# Minibinder swaps against a Phenylobacterium host attachment protein

The target is the host attachment protein from Phenylobacterium, possibly a single domain of it.

Target sequence: MTDRIETLVILADGVQARGLAEHRRHGPLAELASWSLKADEHDRHWARRHGGTVNDRMGYGRDNVLEAPPAEAAEKRFLEGVAERINRSAAAGEFEKLVLMAPPRALGVLRHALKPAVSRRIEVTDDHERIKASAEDVRLILRDLRIPER

Starting binder: PKLSFKRFKLYFIETLKYIGATNLTDEQVDKYARMFYDILKKEKESDEKLFKEVAEEFVKQLLPKLKDEEEKQEIIDLIVLFMKDNHRDIHQ

In silico complex, binder last:
């Protein structure tokens, strides 16, 4: 039985991602367990512990200024991994259209890492953190994004 | 209601396009959109049985040449989902 995905909806932030399948436009969104992605446990703990405390690590100041903070680098690594998985899925013909919902920084990393052919499959994007949204809430967001004139 | 009729009608039109109900005049679209909106506004709870009955009647009236029972049921289910989503949005 073929599990064709018309629209793949990816929700992401710097430490996790979710994927939902829309097999029929305006139909239900089915959660895809295989797209339940989390950053490595050590990277998540690092990001949580150091993401907003640059001053503590800046005890030696210039080392953090000259290098990307470990949390930011870990988040970028995770998002690049998510993008690579999207690229492979597209190459395998697993979906036709793509929707991305992520905070602006994460969205930027994803867009940069997606191949041009995959980027052309992007139907719409949402620049908010939706990682905890229910499938029903995501469906409401998606239909609003799809209104041609607002 | 949180969801205005104007906004609801935009969602309704997009749904009509997808299910192939494109032979309606602007007046008919407005009439049916108002009918659905009023039903959803009146119902305090999401009543799936009622929504299914409304969806079945809509399909019977406006897609009478649709003979494939599986496709008919899929369209009915889609209209029911549309009604449930908008009911939630109206009553939030």
């Amino acid at each position: 039985m073929t599990d064709r995905i018309e629209t793949l909806v990816i929700l992401a932030d710097g430490v996790q991602a979710r994927g939902l399948a829309e097999h029929r436009r305006h139909g239900p969104l089915a959660e895809l367990a295989s797209w339940s992605l989390k950053a490595d446990e050590h990277d998540r703990h690092w990001a949580r512990r150091h993401g907003g405390t640059v001053n503590d690590r800046m005890g030696y100041g210039r080392d953090n200024v000259l290098e990307a903070p470990p949390a930011e680098a870990a988040e970028k690594r995770f998002l690049e991994g998510v993008a690579e998985r999207i690229n492979r899925s597209a190459a395998a013909g697993e979906f036709e259209k793509l929707v991305l919902m992520a905070p602006p920084r994460a969205l930027g990393v994803l867009r940069h890492a997606l191949k041009p052919a995959v980027s052309r499959r992007i139907e719409v994007t949402d620049d908010h953190e939706r990682i905890k949204a229910s499938a029903e809430d995501v469906r409401l967001i998606l239909r609003d994004l799809r209104i041609p004139e607002r | 209601p949180k969801l205005s009729f104007k906004r609801f009608k935009l969602y309704f039109i997009e749904t009509l396009k997808y299910i192939g109900a494109t032979n309606l005049t602007d007046e008919q679209v407005d009439k049916y959109a108002r009918m659905f909106y009023d039903i959803l506004k009146k119902e305090k709870e999401s009543d799936e049985k009622l929504f299914k009955e409304v969806a079945e009647e809509f399909v019977k009236q406006l897609l009478p040449k649709l003979k494939d029972e599986e496709e008919k049921q899929e369209i009915i289910d889609l209209i029911v989902l549309f009604m449930k989503d908008n009911h939630r949005d109206i009553h939030q």

Every structure and effect described here comes from a computed prediction of the complex, not from a measurement.

## Trial 1: L10->Y and E14->S

The starting binder is the first reference, the best design so far, on which swaps are made. In its helix 1, L10 rests against target I147 and E14 against target P148. With L10->Y and E14->S, computed binding goes down sharply.

The variant cannot be placed reliably on the target. Tyrosine may be too bulky beside I147, or serine too short to reach P148, but the two effects cannot be separated.

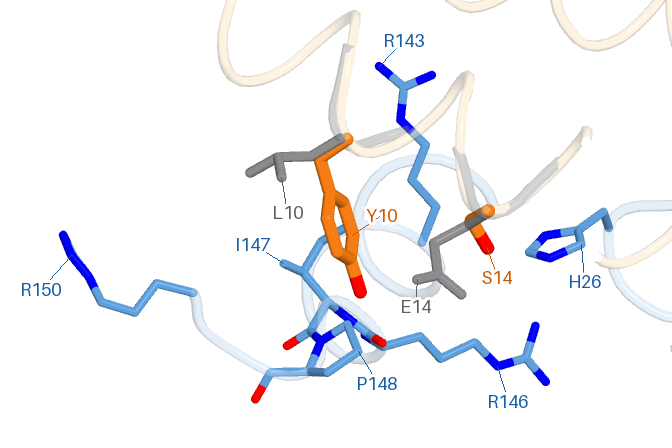
L10->Y and E14->S overlaid on the reference pose near target I147 and P148, with old side chains gray, new ones orange and target residues blue. In every panel, a dashed line is a polar contact in that particular model; a bond that most other predictions lack is treated as absent in the text.

## Trial 2: Y11->Q and L81->Q

Binder Y11, in helix 1, lies against target R143, D144 and I147 and hydrogen-bonds to D144. Binder L81, in helix 4, covers target G27, P28 and R139. With glutamine at both positions, the design comes out far behind in the prediction.

No dependable binding mode emerges. Both swaps trade a largely nonpolar surface for a flexible amide, so either could be weakening the packing.

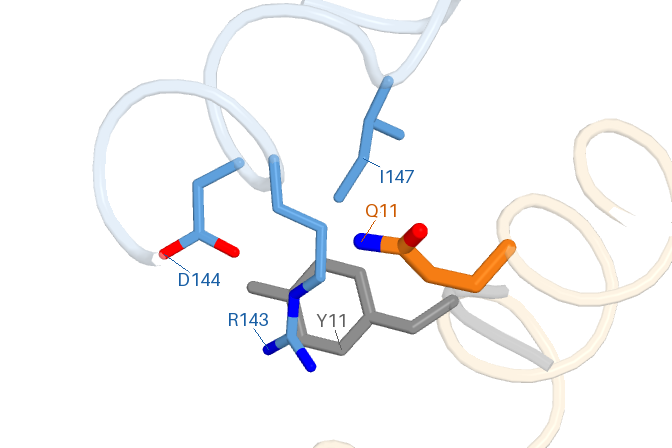
Y11->Q beside target R143, D144 and I147.

## Trial 3: L10->I and N86->E

L10->I reshapes the binder side chain that touches target I147, while N86->E replaces a helix 4 amide that hydrogen-bonds to target R143. The predicted effect is strongly negative.

The pose is too uncertain to read. The old contacts offer no clear explanation, since isoleucine is still hydrophobic and glutamate could in principle pair with arginine.

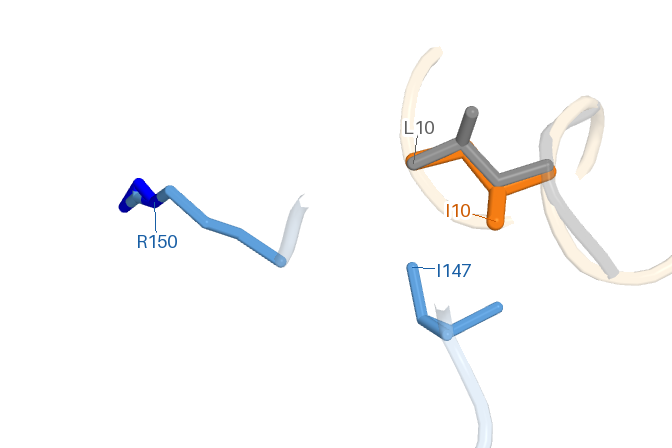
L10->I overlaid on the reference pose near target I147 and R150.

## Trial 4: R7->E

Binder R7, in helix 1, forms a salt bridge with target D144, and R7->E reverses its charge. Computed binding goes down by a wide margin.

This swap alone leaves the binder without a convincing placement. The likely cause is that an attraction to D144 becomes a repulsion between two acids.

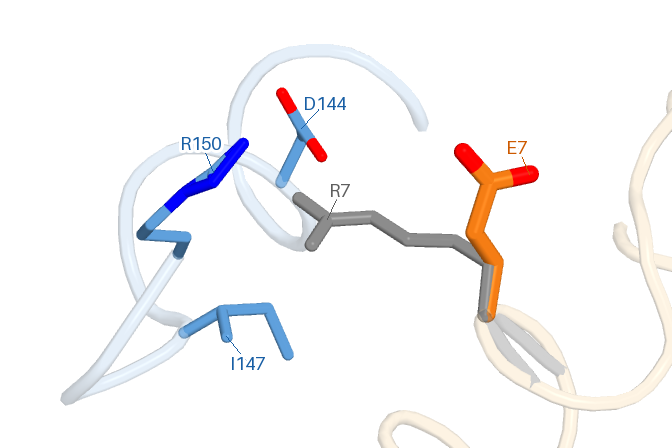
R7->E overlaid on the reference pose near target D144, I147 and R150.

## Trial 5: Y18->Q

Y18->Q removes a helix 1 ring that lies along target loop residues R24, R25 and H26 and hydrogen-bonds to R24. The variant comes out behind in the prediction.

Q18 touches only R25, with a hydrogen bond to its backbone. Binder D85 gains a salt bridge to target R143 but nears the like-charged target E136, and binder N86 and R88 lose their links to target R143 and D137. Glutamine probably gives up loop coverage without offering the arginines a charge in return.

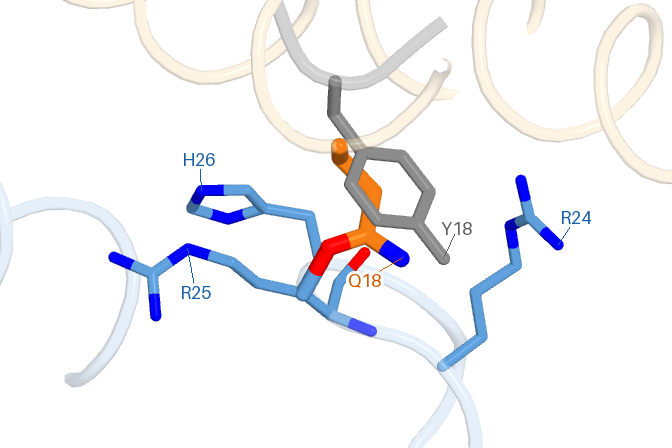
Y18->Q beside target R24, R25 and H26.

## Trial 6: E14->F

Binder E14 sits against target P148, and E14->F puts an aromatic ring in its place. The predicted effect is large and negative.

There is no trustworthy pose to inspect. Aromatic rings often stack well on proline, but this position may lack the room, or may need a polar, acidic side chain.

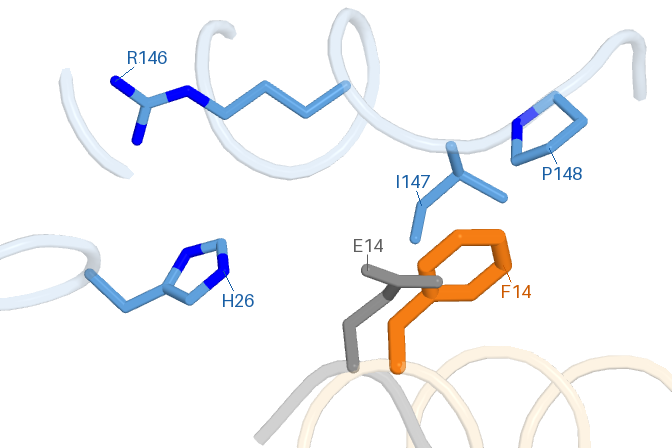
E14->F with target H26, R146, I147 and P148.

## Trial 7: R7->E and L78->E

R7->E again removes the binder's salt bridge to target D144. It is joined by L78->E in helix 4, where the leucine contacts target H26. Together they come out far behind in the prediction.

The complex is poorly defined. R7->E has a large cost by itself, so this trial says little about position 78.

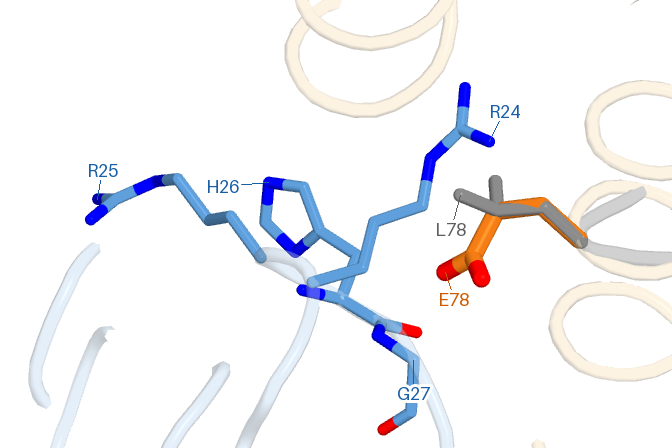
L78->E overlaid on the reference pose near target R24, R25, H26 and G27.

## Trial 8: L81->E

L81->E introduces an acid where the binder's leucine meets target G27, P28 and R139. Computed binding goes down.

The binder's position becomes uncertain. Although R139 is a possible charge partner, the glycine and proline probably suit a nonpolar neighbor better, which is also consistent with trial 2.

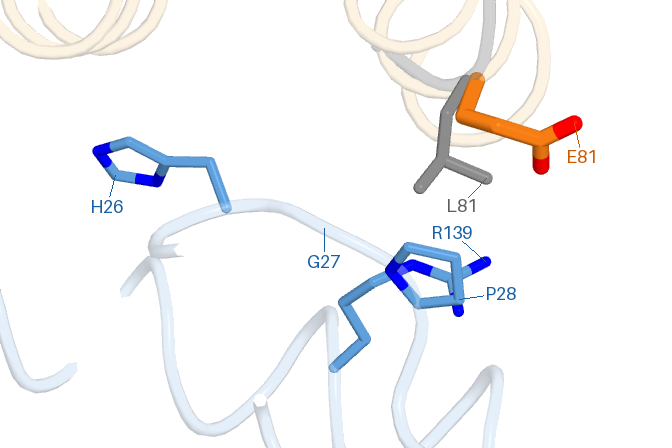
L81->E overlaid on the reference pose near target G27, P28 and R139.

## Trial 9: Y11->M and D85->Q

Y11->M removes the binder ring that lies on target R143, D144 and I147, along with its hydrogen bond. D85->Q neutralizes a helix 4 acid that pairs with target R139 and touches target L140. In the prediction, the design falls far behind the reference.

New contacts cannot be assigned with confidence. Loss of the ring, the salt bridge or both could be responsible.

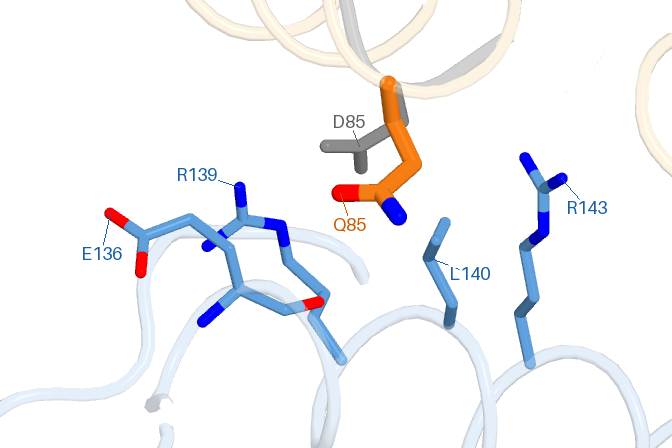
D85->Q overlaid on the reference pose near target E136, R139, L140 and R143.

## Trial 10: R7->H

R7->H replaces the binder's charge partner for target D144 with a shorter, mostly neutral side chain. The predicted effect is negative, though less so than for R7->E.

H7 leans on target I147 and makes no salt bridge. Binder R88 also loses target D137, and binder D85 approaches target E136. The order of arginine, histidine, then glutamate suggests that position 7 benefits from positive charge.

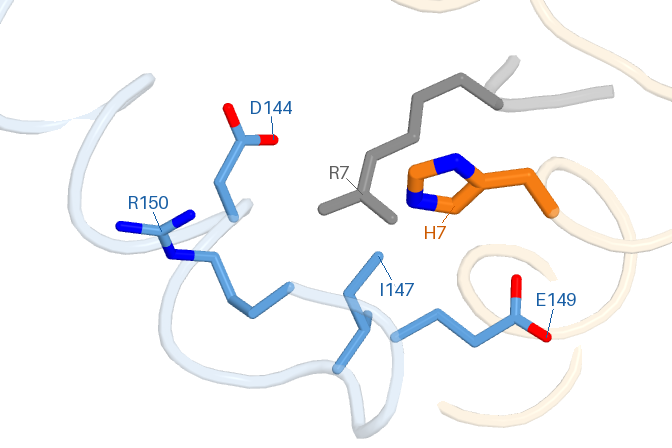
R7->H with target D144, I147, E149 and R150.

## Trial 11: E14->H and D89->Y

Two binder acids become rings: E14, which touches target P148, and D89, which forms a salt bridge from helix 4 to target R143. Computed binding goes down steeply.

The prediction settles on no reliable arrangement. A ring at position 14 may fit poorly, as suspected in trial 6, but the missing D89 charge could matter as much.

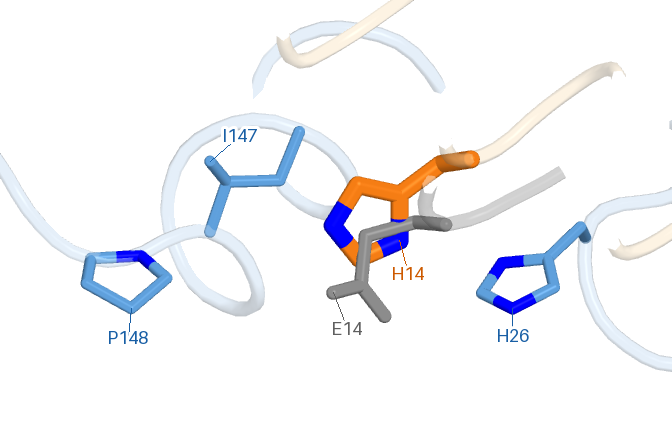
E14->H with target H26, I147 and P148.

## Trial 12: T15->I

Binder T15, in helix 1, has no consistent contact with the target. T15->I makes it longer and nonpolar. The design comes out far ahead in the prediction and becomes the reference.

I15 reaches target H26, and binder D89 gains contact with target L140. The extra length probably fills a gap beside the histidine.

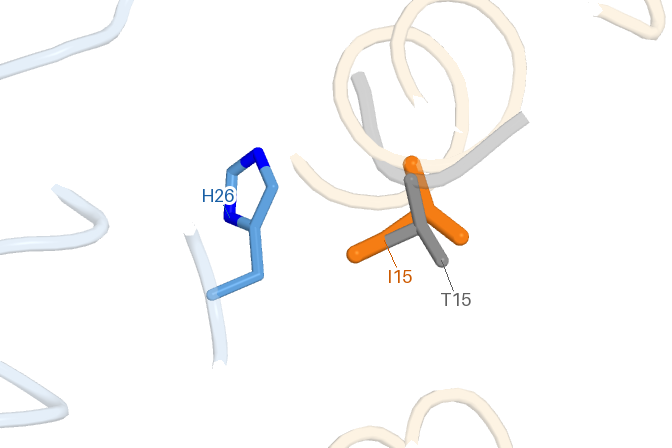
T15->I beside target H26.

## Trial 13: Y11->F

On the reference carrying I15, Y11->F deletes the hydroxyl that bonds to target D144 and retains the ring lying on target R143, D144 and I147. The predicted effect is strongly negative.

F11 touches the same residues without the hydrogen bond. Binder N86, R88 and D89 lose their respective contacts with target R143, D137 and L140, and binder D85 nears target E136. In this background, the hydroxyl may help hold the wider interface in register.

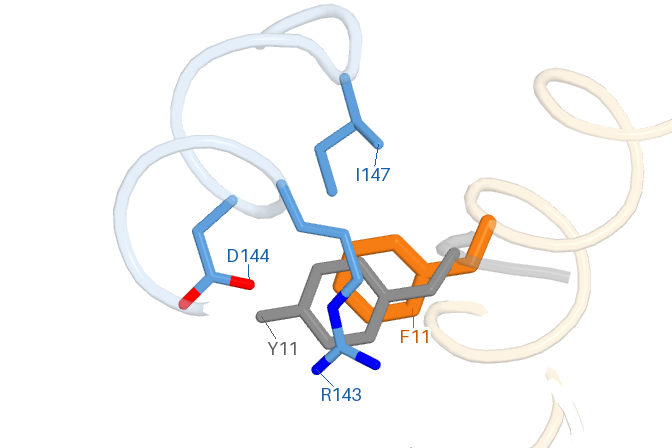
Y11->F beside target R143, D144 and I147.

## Trial 14: I15->V

I15->V trims one carbon from the binder side chain resting on target H26. Computed binding goes down a long way.

V15 makes no lasting target contact, and the same helix 4 contacts disappear as in trial 13. Valine is about the size of the original threonine, so hydrophobicity without reach appears insufficient.

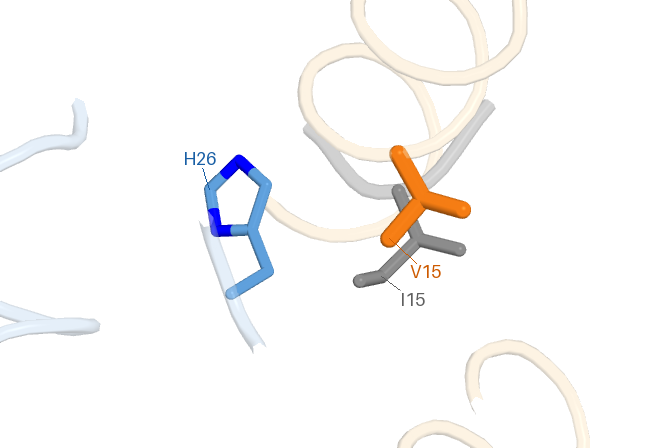
I15->V beside target H26.

## Trial 15: I15->Q

I15->Q exchanges the binder isoleucine on target H26 for a longer, polar side chain. The variant comes out about level in the prediction, and the reference keeps I15.

Q15 only grazes H26, but binder E14 now touches that histidine and forms a salt bridge with target R25. Binder L78 shifts from H26 to target R24, and binder D89 leaves target L140. The gains may offset the lost packing.

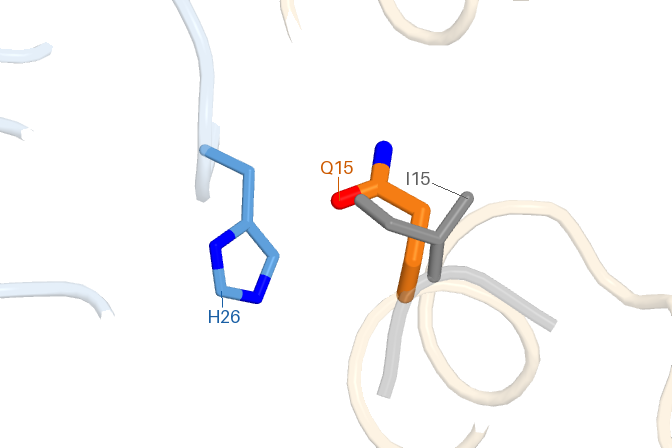
I15->Q beside target H26.

## Trial 16: Y18->D

In the current reference, binder Y18 lies against target R25 and H26. Y18->D substitutes a short acid. Computed binding goes up, and D18 joins I15 in the new reference.

D18 forms a salt bridge with target R24 and still touches H26. Binder L78 also reaches R24, while binder D89 loses target L140. Neutral glutamine fares worse than tyrosine in the starting background, so the benefit probably comes from matching the loop's positive charge.

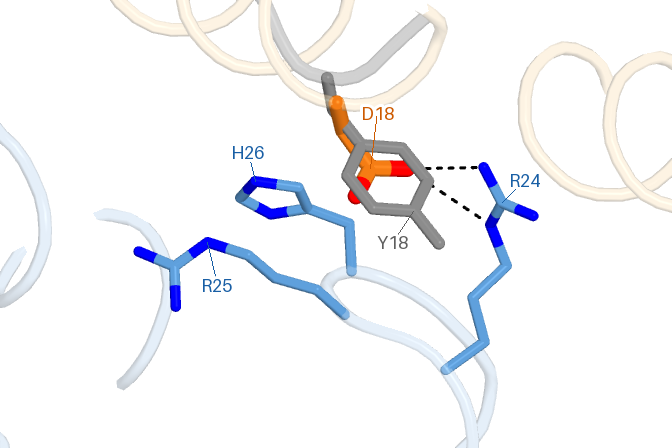
Y18->D beside target R24, R25 and H26.

## Trial 17: Y11->F

Y11->F is now made with I15 and D18 present. Here binder Y11 contacts target R143 and I147 and hydrogen-bonds to target D144. The variant comes out behind in the prediction, by less than in trial 13.

F11 keeps the ring contacts, and binder R7 gains a hydrogen bond to the I147 backbone. Binder D18 loses target H26, however, and binder L78 loses target R24. The new bond apparently does not repay these losses and the missing hydroxyl.

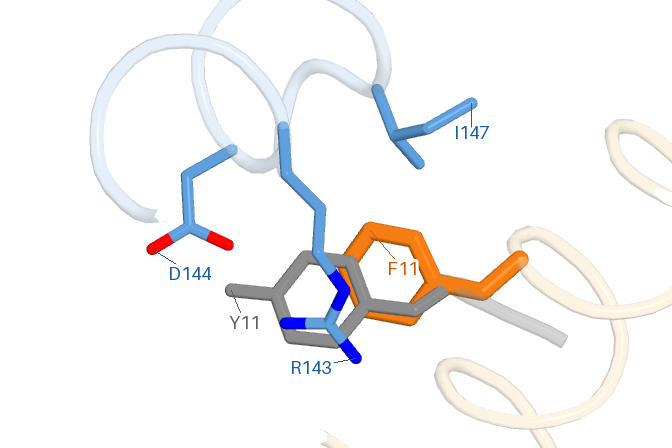
Y11->F with target R143, D144 and I147.

## Trial 18: F8->L and Y11->F

F8->L shrinks a helix 1 residue that has no regular target contact. Y11->F again removes the hydroxyl bonded to target D144 from the ring on target R143 and I147. The predicted effect is positive, and both swaps enter the reference.

L8 also stays off the target, while F11 adds target H26 to its contacts. Binder R7 bonds to the I147 backbone and touches target P148, though it nears the like-charged R143. Binder I15 and D18 lose H26, and binder L81 loses target P28.

Only F8->L separates this design from the trial 17 variant, so it accounts for the gain when F11 is present. It may alter packing within the binder and let helix 1 settle differently. Its effect alongside Y11 is untested.

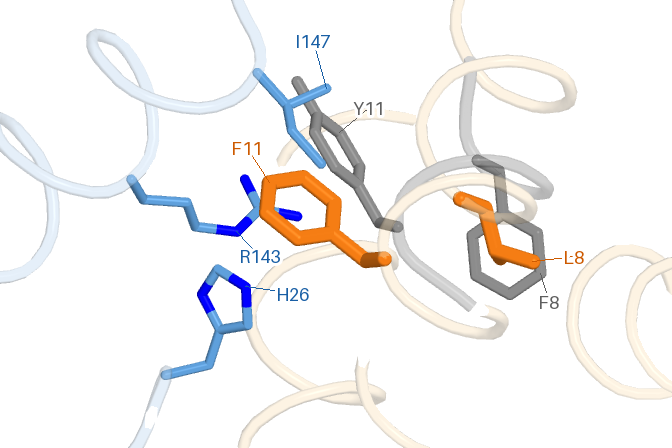
F8->L and Y11->F near target H26, R143 and I147, with the old binder overlaid on the new pose.

## The design with F8->L, Y11->F, T15->I and Y18->D

The trial 18 design is the best overall. It comes out far ahead of the start in the prediction, with a confidently modelled interface.

Final binder: PKLSFKRLKLFFIEILKDIGATNLTDEQVDKYARMFYDILKKEKESDEKLFKEVAEEFVKQLLPKLKDEEEKQEIIDLIVLFMKDNHRDIHQ

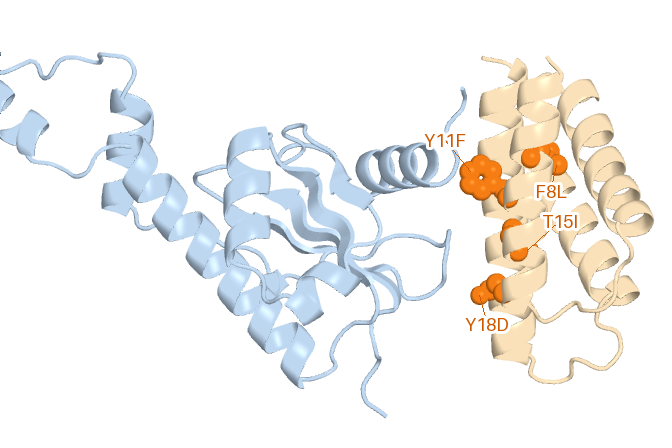
The whole complex, with the target pale blue, the binder pale orange and the side chains from F8->L, Y11->F, T15->I and Y18->D as orange spheres.

## What the predictions favor

At the target's R24 to H26 loop, the predictions favor acids backed by nonpolar packing. In the final model, binder D18, E71 and E74 pair with R24, binder L78 lies against it, and binder E14 engages R25 and H26. Binder position 15 does better with isoleucine or glutamine than with the shorter threonine or valine, although I15 no longer touches H26 at the end.

Along target R139 to E149, they favor complementary charges around a hydrophobic patch. Binder R7 pairs with target D144 and E149. Binder D85, N86 and D89 converge on target R143, with D85 also bridging to R139, though none of the three is tested alone. Binder L10 and an aromatic ring at position 11 cover target I147, while binder L81 covers target G27 and R139.

The swaps to avoid, as predicted, are those that remove the positive charge at binder position 7 or put phenylalanine at 14, a short side chain at 15, glutamine at 18 or glutamate at 81. Position 11 depends on its surroundings: tyrosine is favored while F8 is present, and phenylalanine comes out ahead only in the design that also carries L8.